Scientist: What surface does this minibinder cover on its target, an ArsR-family DNA-binding transcriptional regulator from Gammaproteobacteria?

Target: MDLNTAASALKELGHPTRLAVYKTLVKAGHGGLPVGDLQKQLDIPASTLSHHLSALMSVGLIRQDRQGRTLFCLPQYERLEQLLAFLVEECCSGEGGCGLSLPTQLTERTE

Starting binder: SEEEIIKELAEVFVIAAAKIIKHSKDPESYRTAKKILDNFDKFLEKQFGEEKAAELSKELAELFREAMAS

The two are predicted to dock like this:
Amino acid sequence: MDLNTAASALKELGHPTRLAVYKTLVKAGHGGLPVGDLQKQLDIPASTLSHHLSALMSVGLIRQDRQGRTLFCLPQYERLEQLLAFLVEECCSGEGGCGLSLPTQLTERTE
Amino acid sequence: SEEEIIKELAEVFVIAAAKIIKHSKDPESYRTAKKILDNFDKFLEKQFGEEKAAELSKELAELFREAMAS
């Protein structure tokens, strides 16, 4: 993920209402939510929700999928992972497995 | 505040990982969840320092368990 892509995603997530929208979708899980259910849970005007969903789609953090008569909003977890990896890249530079956090090394590192 | 937004983002990461693990039937999605979890501790340390990151990690571990249960 390049800097411009990461900056755009962070900009959209840095809005309190948009972050609440995204968090609600993530809590629903991999299958997402129908737009109507999302609106009910957030209790916001339809036009406001539509604006925030468009912003999140523009940076690839969500997608929409029509299943029959129902339009589902789904989180795109890979983009979220890419964003996290970008944010921590410098602390992991030049070392393997940034997320290893494994105690095994403790037992073998005593010299 | 920026600290509150970053904390909310950390909650999003933790919930996302839990939901992927709980419901994943796709190897790529599972790898995504593992990468999120692997980078998560580093993210917290970078943003809040080692001591506060440990406190937040305890709070977020409970959130993770709740997300796995729901």

Colleague: A largely helical one. The binder's first helix lies across the target's Leu19, Tyr22, Lys23, Val26 and Tyr77, while its second meets Glu81, Leu84 and Val88. All structures and outcomes here come from computation, with no affinity measured.

Scientist: Should I expect I20F with I36M to boost binding?

Colleague: No, expect a decline. In the template, our best design so far, Ile20 rests against target Tyr77, and Ile36 against target Glu81 and Leu84. A bulkier ring or longer chain may fit poorly, but the variant has no reliable pose to show which matters.

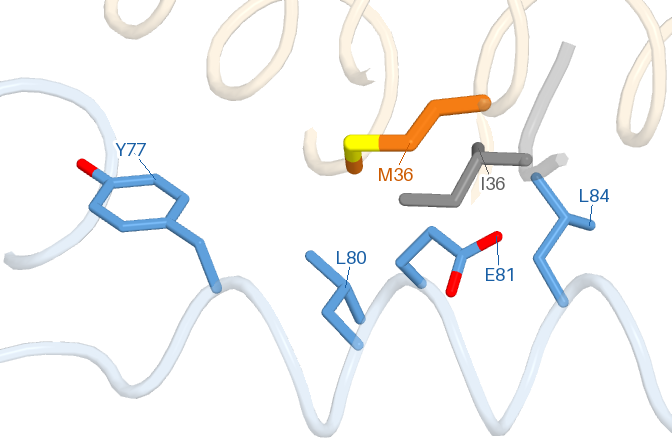
I36M near target Tyr77, Leu80, Glu81 and Leu84, with the old side chain gray, the new one orange and target residues blue. These views use one predicted model apiece and draw its polar contacts as dashes; the discussion ignores those that don't recur across predictions.

Scientist: Would a variant with L9K, E28Q and D38Y bind better or worse?

Colleague: Worse, by prediction. Binder Glu28 and Asp38 have no consistent target contact, while Leu9 grazes target Leu13 and Leu19. A charge beside those leucines could be costly, though the variant's placement is too uncertain to tell.

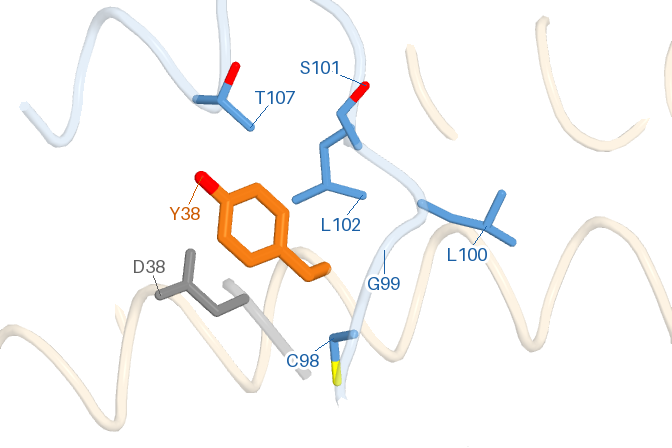
D38Y near target Cys98, Leu100, Leu102 and Thr107.

Scientist: Does combining I15V, F40W and K46F help or hurt?

Colleague: It likely hurts. Binder Ile15 lies against target Val26 and Lys27, Phe40 brushes target Leu84, and Lys46 hydrogen-bonds to the target's Leu87 backbone. Phenylalanine's side chain cannot make that bond, but no dependable pose emerges and the cause stays open.

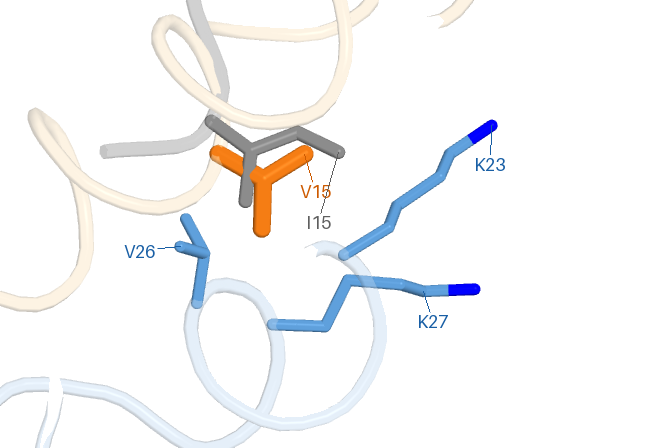
I15V, laid onto the template's pose, near target Lys23, Val26 and Lys27.

Scientist: Should I expect a boost from I5F with A16G?

Colleague: Yes, a boost is likely, and this becomes the template. Binder Ile5 only skims the target, whereas Phe5 settles against its Gly14 and Leu19. Glycine has no side chain, leaving room that a ring can plausibly fill. Binder position 16 loosens its contact with target Tyr77, and the pose shifts, bringing binder Phe13 onto target Leu87. Either mutation could be responsible.

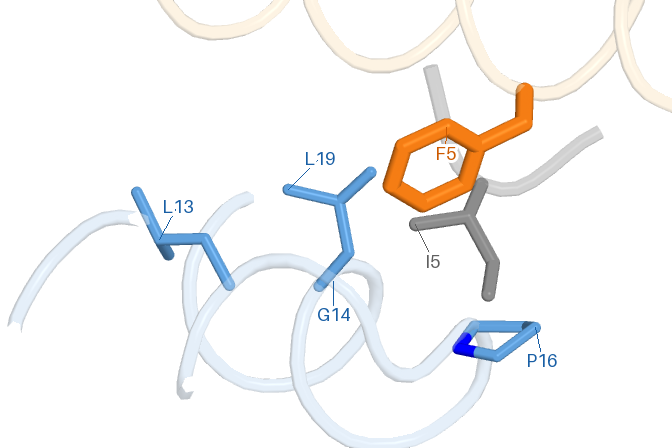
I5F near target Leu13, Gly14, Pro16 and Leu19.

Scientist: I'm considering ordering Y30F. Better or worse than the template?

Colleague: Neither; predicted binding is about the same, so the template stays. Binder Tyr30 hardly reaches target Arg109, and Phe30 has no lasting contact. The pose moves, but the hydroxyl seems dispensable.

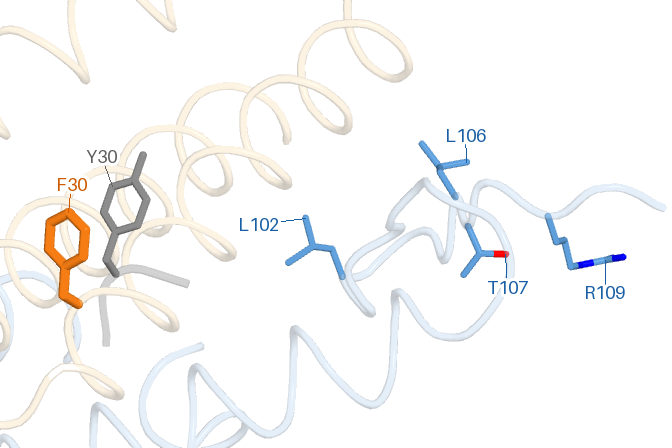
Y30F near target Leu102, Leu106, Thr107 and Arg109.

Scientist: Does I36L help or hurt?

Colleague: It helps in the prediction, so we keep it. On the second helix, Ile36 touches target Leu84 and Val88, while Leu36 touches Leu84 and Ala85. The binder resettles, with its Val12 reaching target Leu80 and its Phe13 reaching target Leu83. Leucine is just as large but branches farther from the backbone, which may suit this hydrophobic patch.

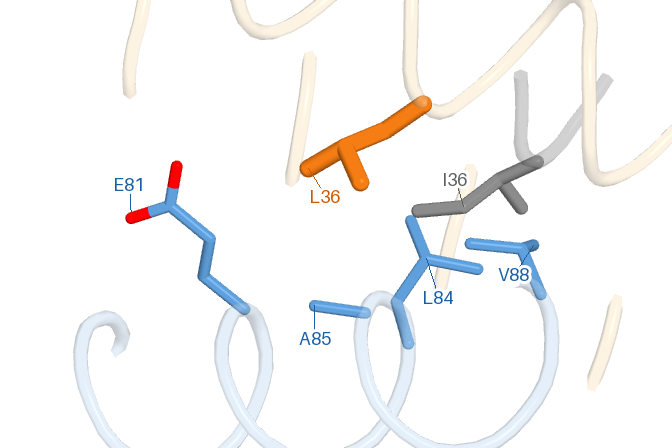
I36L near target Glu81, Leu84, Ala85 and Val88.

Scientist: Would you expect E8W with Y30D to boost binding?

Colleague: No, expect a steep decline. Binder Glu8 lies against target Leu19 and forms a salt bridge with target Lys23, which tryptophan cannot do. Binder Tyr30 is only marginally in contact. The missing charge pair is my suspect, but there is no trustworthy pose to check.

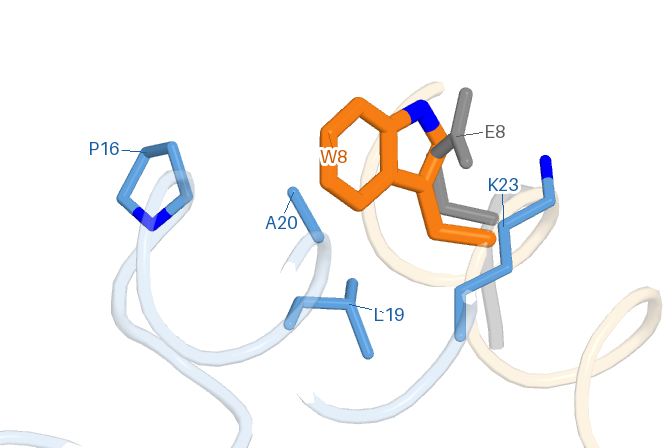
E8W, laid onto the template's pose, near target Pro16, Leu19, Ala20 and Lys23.

Scientist: Is L9K with L37M better or worse than the template?

Colleague: Much worse; modelled binding drops sharply. Binder Leu9 sits at the edge of target Leu10, Leu13 and Leu19, and Lys9 presses on Leu19. Binder position 37 trades target Thr107 for Leu102, and the shifted pose separates binder Val12 from target Leu80. Both variants with Lys9 fare poorly, suggesting that charge is unwelcome among these leucines, though neither tests it alone.

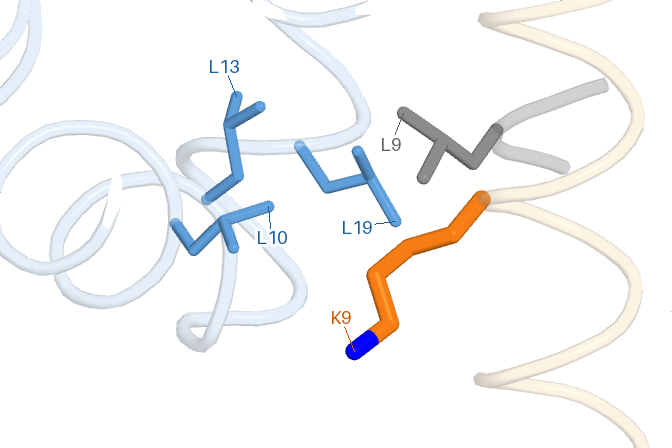
L9K near target Leu10, Leu13 and Leu19.

Scientist: Do F13Y, K19L and L36R together help or hurt?

Colleague: They are predicted to hurt badly. Binder Phe13 nestles among target Leu80, Leu83, Leu84 and Leu87, but Tyr13 retains only Leu84, perhaps because its hydroxyl suits that oily pocket poorly. Binder position 19 keeps target Tyr77 but loses Lys27 and Gly29. Binder Arg36 gains a salt bridge to target Glu81 while leaving Leu84. That bridge apparently cannot offset the lost packing.

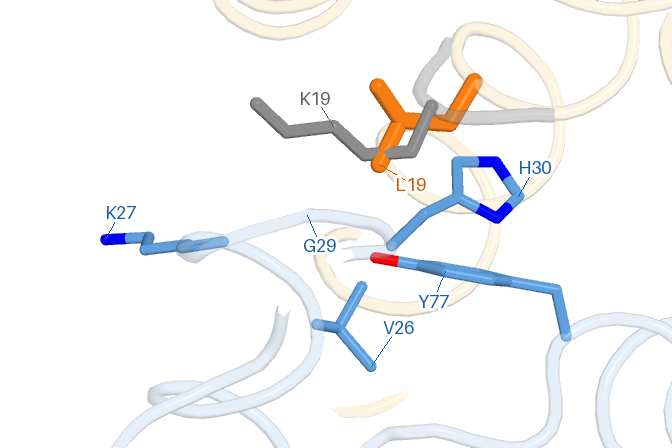
K19L near target Val26, Lys27, Gly29, His30 and Tyr77.

Scientist: Should K19Q, N39F and K46E boost binding?

Colleague: Yes, a gain is expected, and all three carry forward. Binder Lys19 lies by target Lys27, Gly29 and Tyr77. Gln19 keeps Tyr77 and hydrogen-bonds to the target's Val26 backbone, while removing a positive charge near Lys27. On the second helix, position 39 gives up target Val88 and Cys92, and position 46 loses its hydrogen bond to target Cys91. Glutamine offers a plausible explanation, but the pose also shifts, bringing binder Phe13 onto target Leu13.

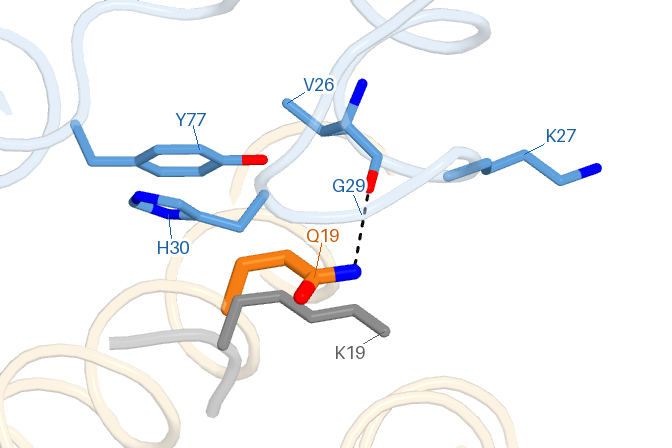
K19Q near target Val26, Lys27, Gly29, His30 and Tyr77.

Scientist: If I order I20M, would it bind better or worse?

Colleague: Far worse, according to the model. Binder Ile20 fits against target Tyr77, Leu80 and Glu81. Met20 loses Leu80, and the pose shifts. This single mutation suggests that the site wants isoleucine's compact, branched shape, which also fits the earlier decline in the variant containing I20F.

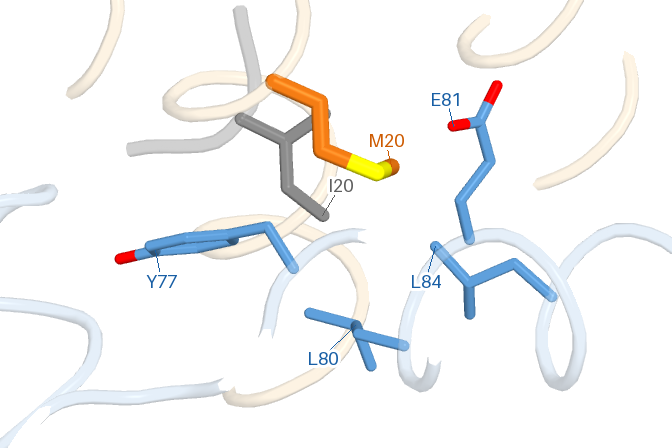
I20M near target Tyr77, Leu80, Glu81 and Leu84.

Scientist: Does Y30E with A61R help or hurt?

Colleague: It helps, computationally, and becomes the template. Position 30 on the second helix and position 61 on the third make no persistent target contact before or after, so the contacts don't explain the gain.

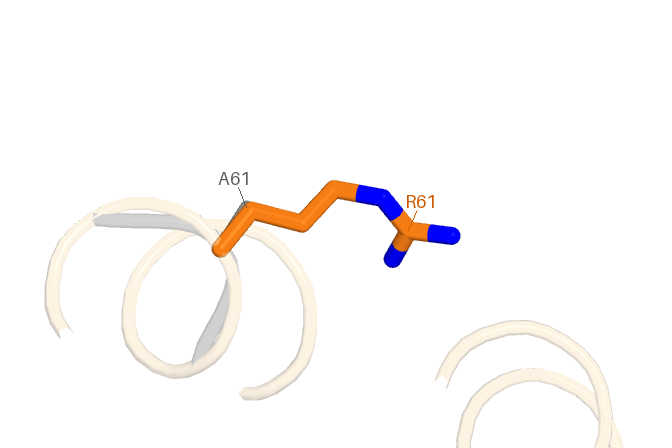
A61R, with the old binder laid onto the new pose and no target residue close enough to draw.

Scientist: Should I expect E8A, L9A and F13I to boost binding?

Colleague: No, expect a large decline. In the template, Glu8 pairs with target Lys23, Leu9 touches target Leu19 and Leu106, and Phe13 fills the target's leucine pocket. All three side chains shrink and a charge disappears. That probably strips away much of the first helix's grip, though the variant yields no credible pose.

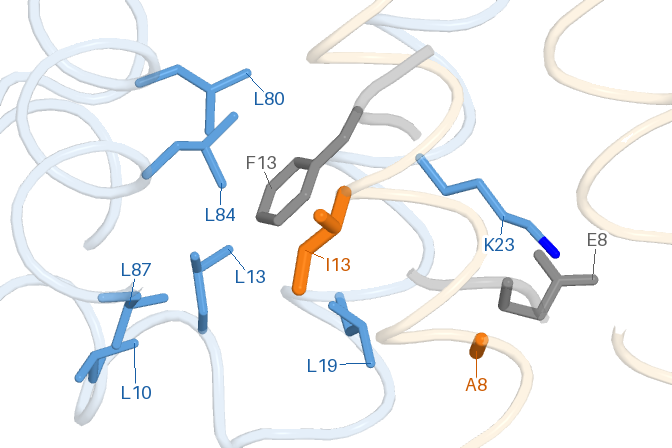
F13I and E8A near target Leu13, Leu19, Lys23, Leu80, Leu84 and Leu87.

Scientist: What about F13L, H23A and D41R: better or worse?

Colleague: Much worse in the prediction. Leucine at binder position 13 keeps only target Leu84, losing the rest of the pocket. Binder Ala23 still touches target His30 but lacks histidine's hydrogen bond to it, and binder position 41 stays off the interface. Tyrosine, isoleucine and leucine at 13 all accompany large declines, suggesting a need for a broad, nonpolar ring, although each comes with other mutations.

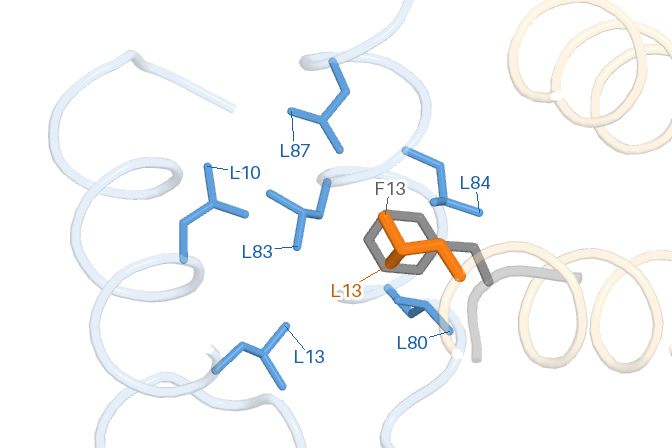
F13L near target Leu10, Leu13, Leu80, Leu83, Leu84 and Leu87.

Scientist: Does I15W with F43V help or hurt?

Colleague: Neither, as modelled, so we keep the template. Binder Trp15 rests on target Val26 and Lys27 just as Ile15 does, and binder position 43 has no regular contact either way. There seems to be room for bulk at 15, with no evident reward.

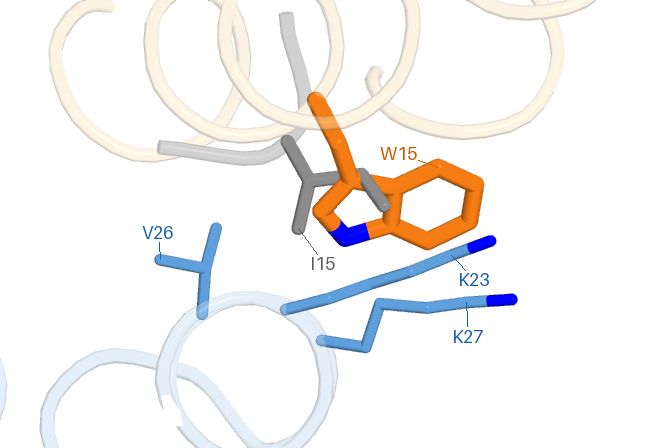
I15W near target Lys23, Val26 and Lys27.

Scientist: Should I expect a boost from F5L, V12A and S24K?

Colleague: Yes, a boost is likely, making this the template. Binder Leu5 preserves the ring's contacts with target Gly14 and Leu19, so aromaticity seems unnecessary there. Binder Ala12 keeps target Lys23 but gives up Leu19 and Tyr22. Binder Ser24 has no stable contact, whereas Lys24 forms a salt bridge with target Glu81. That pairing may outweigh losses such as binder His23's hydrogen bond to target His30, but its contribution isn't isolated.

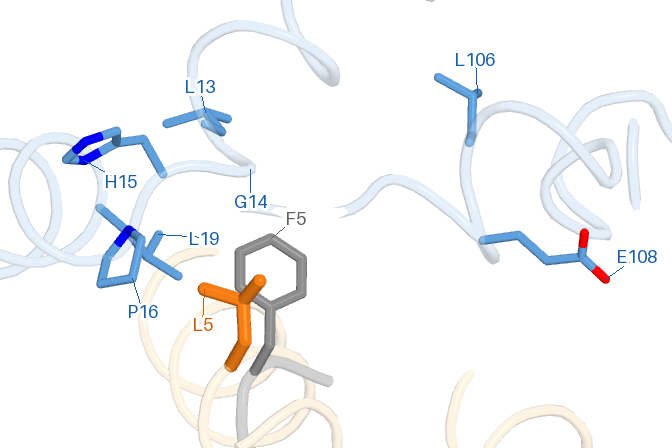
F5L near target Leu13, Gly14, His15, Pro16 and Leu19.

Scientist: Which design comes out best overall?

Colleague: That last variant, whose interface is confidently modelled and whose predicted binding is far better than the starting design's. It carries I5L, V12A, A16G, K19Q, S24K, Y30E, I36L, N39F, K46E and A61R.

Final binder: SEEELIKELAEAFVIGAAQIIKHKKDPESERTAKKLLDFFDKFLEEQFGEEKAAELSKELRELFREAMAS

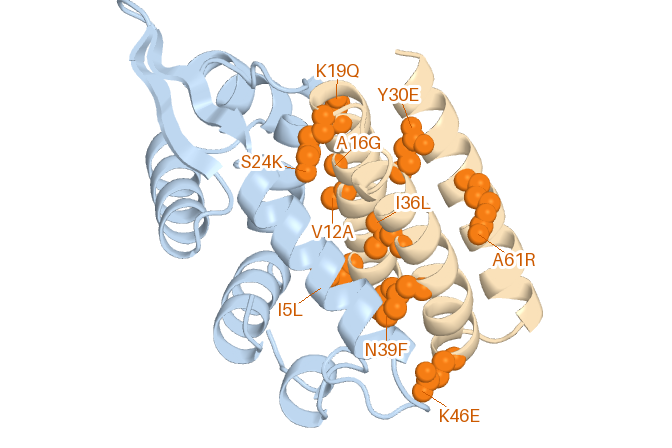
The final complex, with the target pale blue, the binder pale orange and side chains that differ from the start as orange spheres.

Scientist: So what does this target want from a binder?

Colleague: The predictions favor a closely fitted hydrophobic center. Binder Phe13 fills the pocket of target Leu10, Leu13, Leu80, Leu83, Leu84 and Leu87. Binder Ile20 fits against target Tyr77 and Leu80, and binder Leu36 against target Leu84 and Val88. Single mutations support those last two choices most directly. Nonpolar side chains at binder positions 5 and 9 cover target Leu19, and in this final pose binder Phe39 reaches target Leu87 and Cys91.

Around that center, they favor complementary polar groups: binder Glu8 and Glu11 for target Lys23, binder Lys24 for target Glu81, and binder Gln19 for the target's Val26 backbone. They argue against methionine at binder position 20 and, less directly, against replacing the binder's Phe13 or Glu8, or putting positive charge at its positions 9 and 36.